# Fitting a nanobody to an acidic DUF2283 surface

The site on this DUF2283 domain-containing protein posed a problem of mixed chemistry. Its strands and loops were crowded with glutamates and aspartates, with aromatic and aliphatic side chains scattered among them. Carboxylates invite salt bridges, but stripping water from charged groups is costly, so a binder has to place its charges and its hydrocarbon with care.

All structures and binding effects here were inferred by computation, not observed in experiments. Residues are numbered sequentially along each chain, without an antibody numbering scheme.

Target: MTITNSIEWEYDINGDSMFINEMEPYEYKESIEITDDIILDLDVNNKVVALEILDVSEVFGIEKKYIEQYLESIEADIITTDKLISIKALFTFSLDDESVPKVLDETTENDMGLLIPKTHLTTPAYAK

Starting nanobody: QVQLVEYGGGSVQAGGYLRLSCVASGSVFNINRMGWYRQAPGKERELVASILSSGRAKYADSVKGRFTISRDNAKNTVYLQMNSLKPEDTAVYYCAAYVRGYGRTTYWGQGTQVTVSS

Modelled complex:
Amino acid sequence: MTITNSIEWEYDINGDSMFINEMEPYEYKESIEITDDIILDLDVNNKVVALEILDVSEVFGIEKKYIEQYLESIEADIITTDKLISIKALFTFSLDDESVPKVLDETTENDMGLLIPKTHLTTPAYAK
Amino acid sequence: QVQLVEYGGGSVQAGGYLRLSCVASGSVFNINRMGWYRQAPGKERELVASILSSGRAKYADSVKGRFTISRDNAKNTVYLQMNSLKPEDTAVYYCAAYVRGYGRTTYWGQGTQVTVSS
């Protein structure tokens, strides 16, 4: 069963970091480091509630001044097994009227054997 | 609220060393990540090094092998050992702390000047 969460995001140009969190209030428990640049936050029920991207301009190859201005949407899937934690995220930027996708696709060991529900994170889309 | 104070800045000749420290005080709970950033006049602020409460560290390419970040979680203090300093390391160095809860709150210090002369 996949948990789907609507998210909000912020970009800190001084730190060159993006924080993406579930809009519904949650009680933070701990963070999991997927890579040097990608961190997940879990709540007290081991639900994924946030994603942090470090060194964003280098990760996406986009100048810092354009990141907050042109980011249109974020979708991320977090999938776990007893051995692995995987994240696949799609960041869509609108640059010069073009839709430019940037993909993060990373996997790390599930060293602690965490039972993390399959999770889909998405920026809000108004119902149509 | 968290207050950050940087120590250890100053002037040194190229090839020298400095050790910076940053002490967090106030409502210091669950500081997940601390880091050092720098900003030279007319340039954007850039990451120098950051360190998680787990001890996992990240460095800018320009300082790898020369700088070492470390942290004392009991004292809520982060350190930056800067060796083999170069004139291009001249900047104001800022401490940052990242606190988790619902969302992320970021705190910045006032900065400390590092000047490396040839």

## The CDR3 and CDR2 contacts

The first mutant, R104H in CDR3, diminished predicted binding. The binder's Arg104 had formed salt bridges with the target's Glu10 and Glu52, hydrogen-bonded to its Ser17 and rested against its Phe19. Histidine kept only the Phe19 contact, and its polar ring probably offered too little in return for the lost bonds.

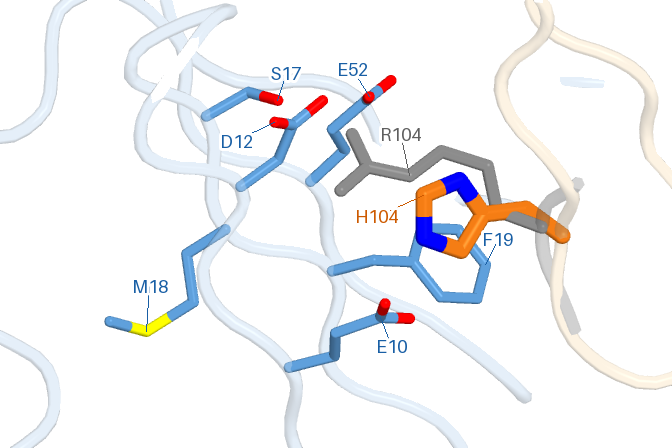
R104H, with the old side chain in gray, the new one in orange and target residues including Glu10, Ser17, Phe19 and Glu52 in blue. The close-ups each come from a single predicted structure, whose polar contacts are dashed; only those that persist from model to model count as bonds in the text.

Predicted affinity improved with R56S in CDR2, which became the running best. The arginine had lain against the target's Glu33 and Asp36, pairing with both charges, whereas serine made a hydrogen bond to Asp36. The binder's Lys58 gained packing against target Asp37 and Leu54, although a framework salt bridge disappeared. These exchanges did not clearly explain the gain.

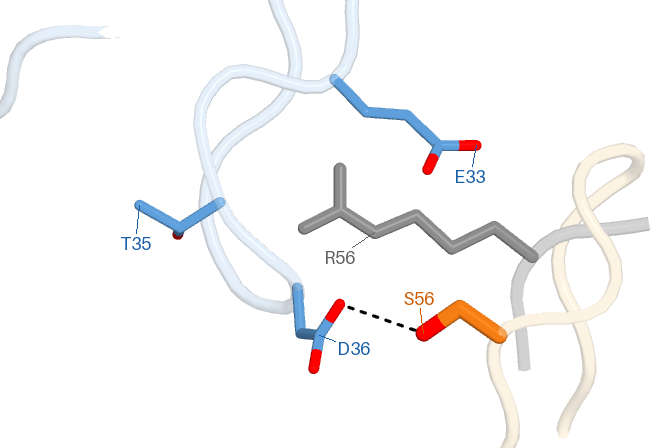
R56S beside target Glu33, Thr35 and Asp36.

K58R, also in CDR2, did essentially nothing to computed binding, so lysine stayed. Both side chains formed salt bridges with the target's Asp37 and Asp55 and touched its Leu54, suggesting that either cation suited this acidic patch.

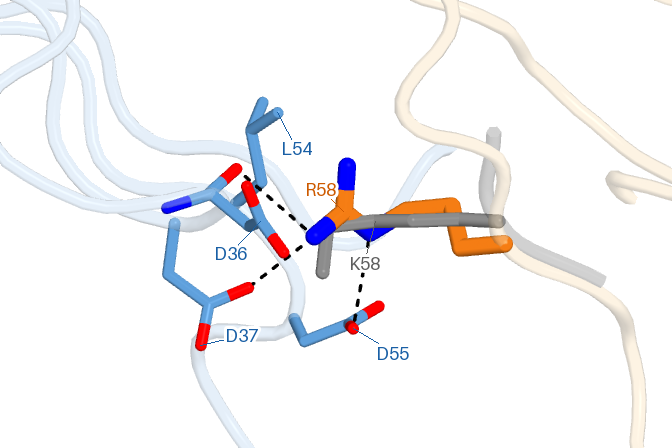
K58R with target Asp36, Asp37, Leu54 and Asp55.

Against the running best, Y102W in CDR3 was predicted to make a far poorer binder. Tyrosine had nestled against the target's Met23, Pro25 and Tyr26. Tryptophan preserved a hydrogen bond to the Met23 backbone, but its packing moved from Met23 to Glu24, and the binder's Ser54 and Lys58 lost contacts. The larger ring may have fitted this loop only at the expense of CDR2.

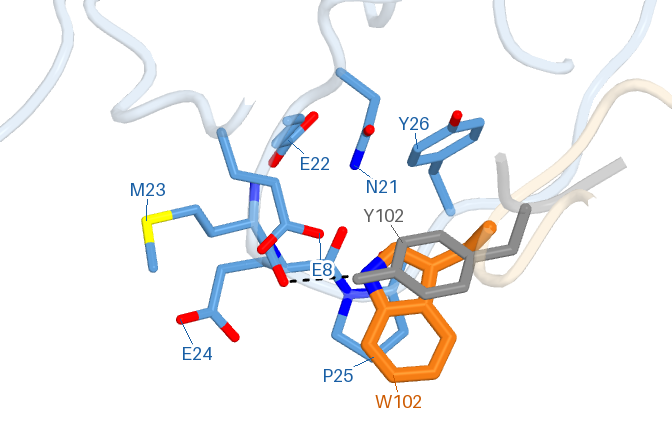
Y102W with the target stretch from Asn21 to Tyr26.

The R104I mutant was modelled to bind better than the running best, and the replacement was carried forward. Like histidine, isoleucine gave up arginine's polar bonds and kept the contact with target Phe19. Nearby, the binder's Arg100 gained a hydrogen bond to target Ser31, and the backbone of its Gly101 gained one to target Tyr26. An aliphatic group plausibly covered the phenyl ring without the cost of dehydrating a polar side chain.

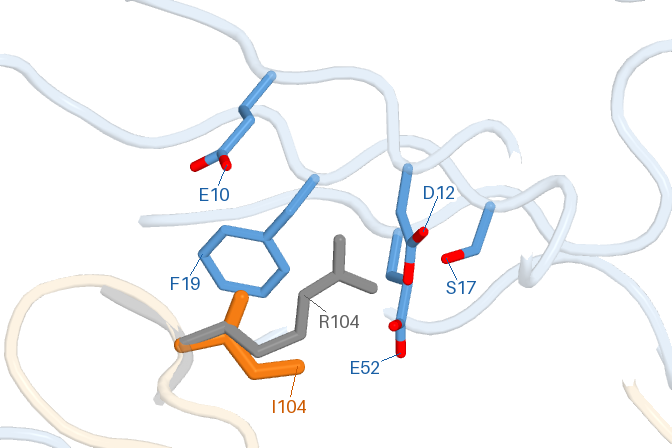
R104I with target Glu10, Ser17, Phe19 and Glu52.

## Around the target's Ile39 and Tyr28

Next came L52A in CDR2, which weakened predicted binding. Leucine had packed against the target's Glu33 and Ile39, while alanine touched its Asp36 from a shifted pose. The binder's Arg33 also traded its salt bridge with target Glu52 for one with Asp37. Leucine's bulk seemed to help hold the nanobody in register.

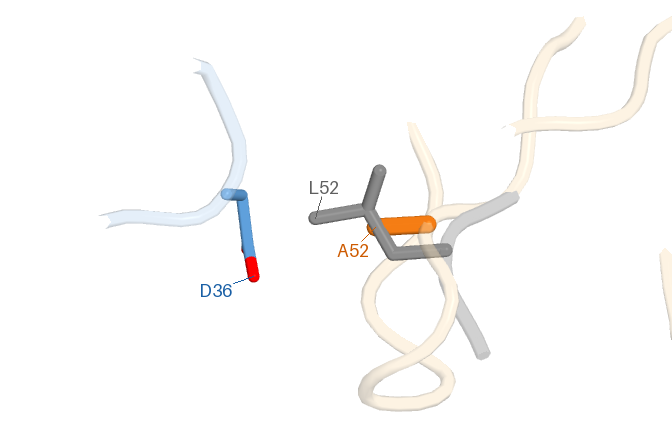
L52A near target Asp36, with the old binder laid onto the new pose.

Computed affinity fell sharply with G101R in CDR3. The glycine backbone had hydrogen-bonded to target Tyr26, but the arginine backbone bonded to that of target Tyr28. The binder's Asn30 lost its packing against Tyr28, and its Leu52 came away from target Ile39. The loop may have needed glycine's small size or flexibility.

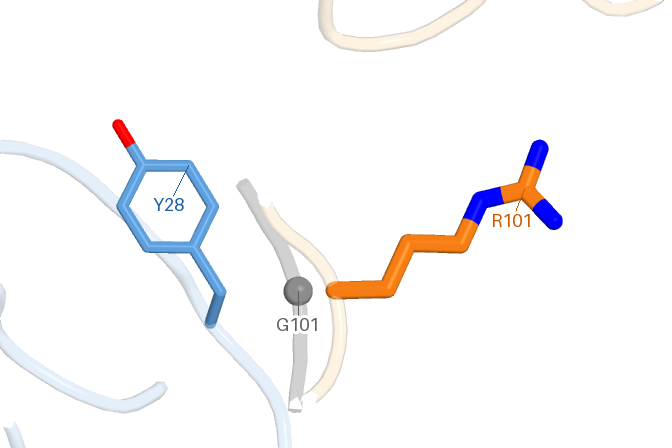
G101R beside target Tyr28.

R100I, one position earlier in CDR3, greatly reduced predicted binding. Arginine had paired with the target's Asp41 and Glu52, hydrogen-bonded to its Ser31 and leaned on its Tyr28. Isoleucine managed only a contact with target Ile39, and the nanobody moved. The replacement that had helped at position 104 apparently removed a polar anchor here.

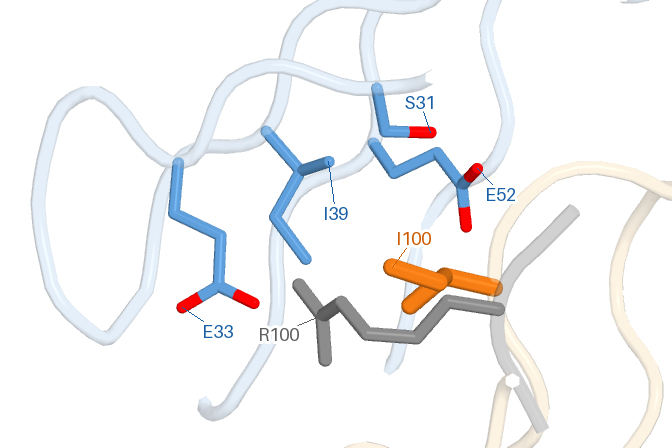
R100I with target Ser31, Glu33, Ile39 and Glu52, the old binder superimposed on the new pose.

## CDR1 and CDR2 at the target's Glu33

N32M in CDR1 was expected to leave the nanobody a much poorer binder than the running best. Asparagine had only grazed the target's Ser31 and Glu33, and methionine was similarly peripheral to its Tyr28 and Asp41. The binder's Ser54 and Ser56 lost hydrogen bonds to target Glu33 and Asp36, respectively, but the direct contacts did not explain so large a drop.

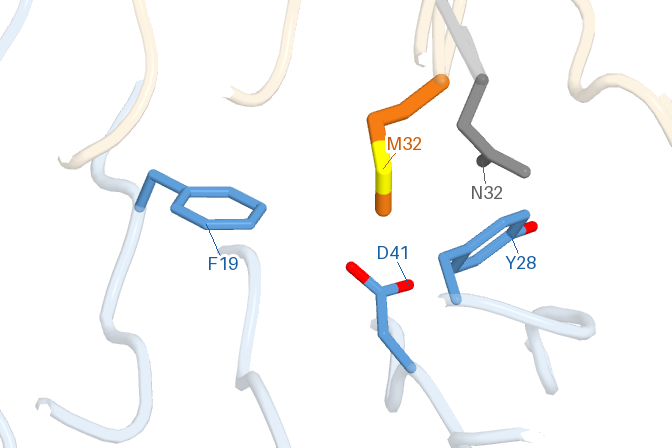
N32M with target Phe19, Tyr28 and Asp41, the old binder overlaid on the new pose.

Next to the running best, the CDR2 mutant S53H bound better in the prediction and took its place. Serine had scarcely reached target Glu33, whereas histidine hydrogen-bonded to it through the backbone. The binder's Asn32 gained a hydrogen bond to the same glutamate. The benefit may therefore have come from how the loops settled, more than from any bond made by the ring.

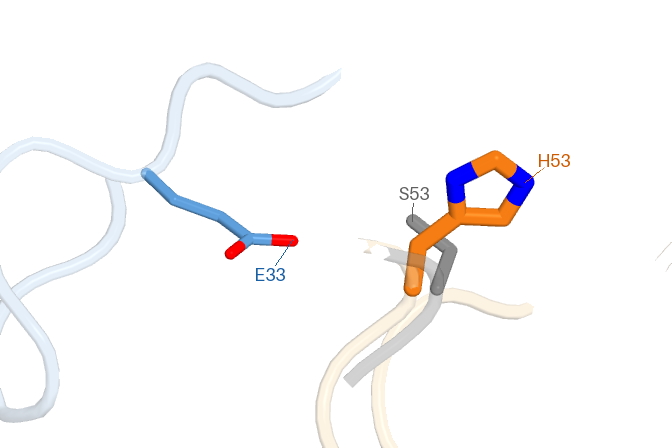
S53H beside target Glu33.

With the neighbouring replacement L52Y, modelled binding was greatly diminished. Tyrosine retained leucine's contacts with target Glu33 and Ile39 but not the one with Asp36. Hydrogen bonds to Glu33 vanished from the binder's Asn32 and from the backbones of its His53 and Ser54. A large, rigid ring probably crowded that network.

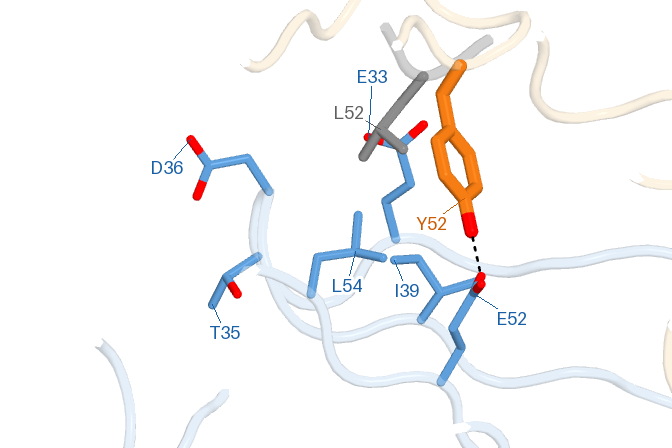
L52Y among target residues including Glu33, Asp36 and Ile39.

## CDR3 against the target's strands

Predicted affinity was severely compromised by R100M. Methionine lay against the target's Ser31, Glu33 and Ile39, but the salt bridges to its Asp41 and Glu52 were gone and the pose changed. A long, flexible side chain thus failed much as isoleucine had, which pointed to arginine's charged tip as the important feature.

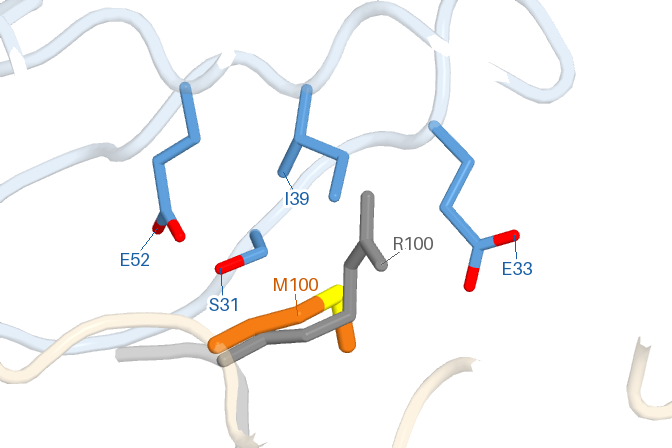
R100M with target Ser31, Glu33, Ile39 and Glu52, the old binder laid onto the new pose.

Relative to the running best, I104L made essentially no difference to computed binding, and isoleucine was retained. Both isomers sat against target Phe19, consistent with a position where aliphatic character mattered more than the exact branching.

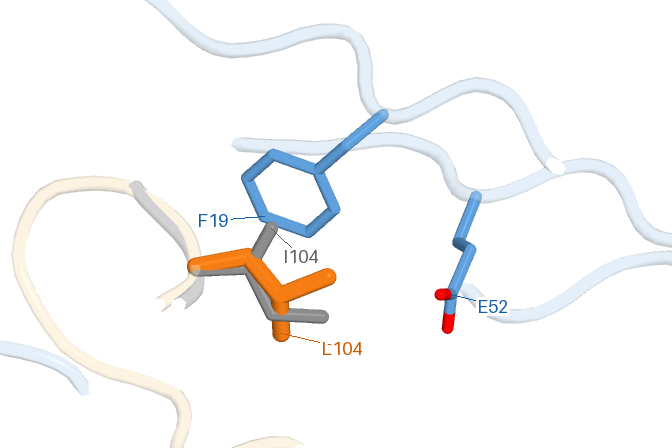
I104L with target Phe19 and Glu52.

## CDR2 beside the target's Asp36

L52A, now tried with His53 present, was predicted to give a far poorer binder than the running best. Alanine kept the contact with target Asp36 and lost those with Glu33 and Ile39. The nanobody again slid into another pose, separating its Arg33 from target Glu52. Together with the tyrosine result, this suggested a narrow size preference at position 52.

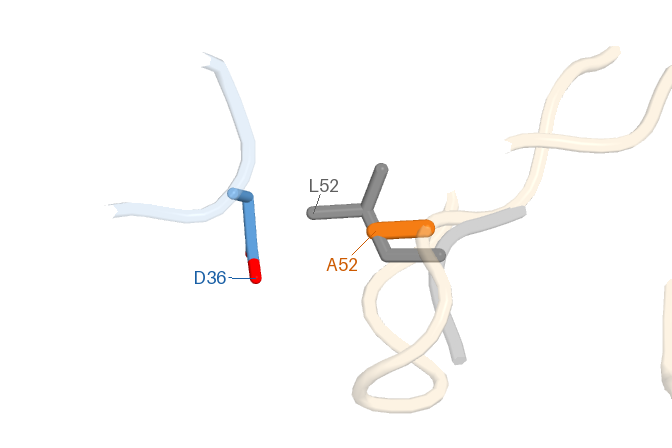
L52A beside target Asp36, with the old binder superimposed on the new pose.

The reversion S56R was modelled to bind about as well as the running best, so serine stayed. In place of serine's hydrogen bond to target Asp36, arginine restored the salt bridges to Glu33 and Asp36 and bonded to the backbone of target Thr35. The extra contacts brought no net benefit, and serine's earlier advantage seemed to depend on the surrounding sequence.

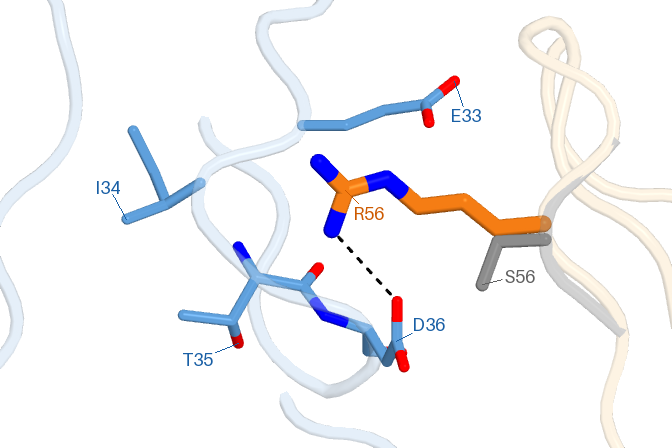
S56R with target Glu33, Ile34, Thr35 and Asp36.

## The whole interface

The best design overall was S53H+R56S+R104I. It was predicted to bind far better than the starting nanobody, and its interface was modelled with confidence.

Final nanobody: QVQLVEYGGGSVQAGGYLRLSCVASGSVFNINRMGWYRQAPGKERELVASILHSGSAKYADSVKGRFTISRDNAKNTVYLQMNSLKPEDTAVYYCAAYVRGYGITTYWGQGTQVTVSS

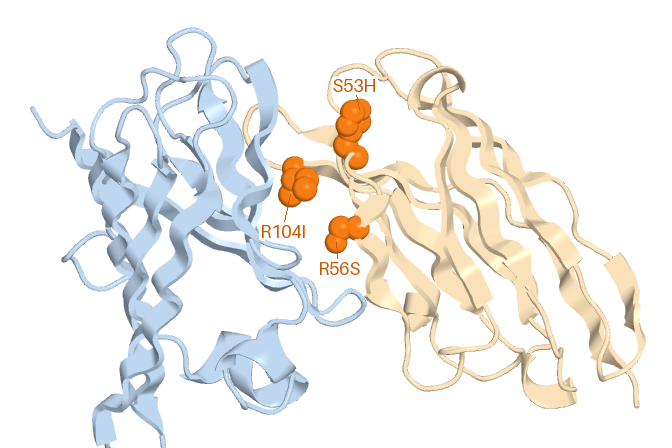
The final complex, with the target in pale blue, the binder in pale orange and the side chains that differ from the start as orange spheres.

The predictions favored positive charge at particular places: binder Arg100 against target Asp41 and Glu52, and lysine or arginine at binder position 58 against target Asp37 and Asp55. The binder's Arg33 also paired with target Glu52, though it was never replaced. Medium-sized aliphatic side chains did best at two other binder positions, with isoleucine or leucine at 104 over target Phe19 and leucine at 52 over target Ile39.

They also favored keeping the binder's Gly101 and Tyr102 along the target's Met23 to Tyr26 loop, and its Asn32, His53 and Ser54 hydrogen-bonded to target Glu33. Binder position 56 accepted serine or arginine in the final background. The replacements to avoid, by these predictions, were hydrophobic residues at 100, histidine at 104, alanine or tyrosine at 52, and added bulk at 32, 101 or 102. Even on so acidic a surface, more salt bridges did not reliably mean better predicted binding.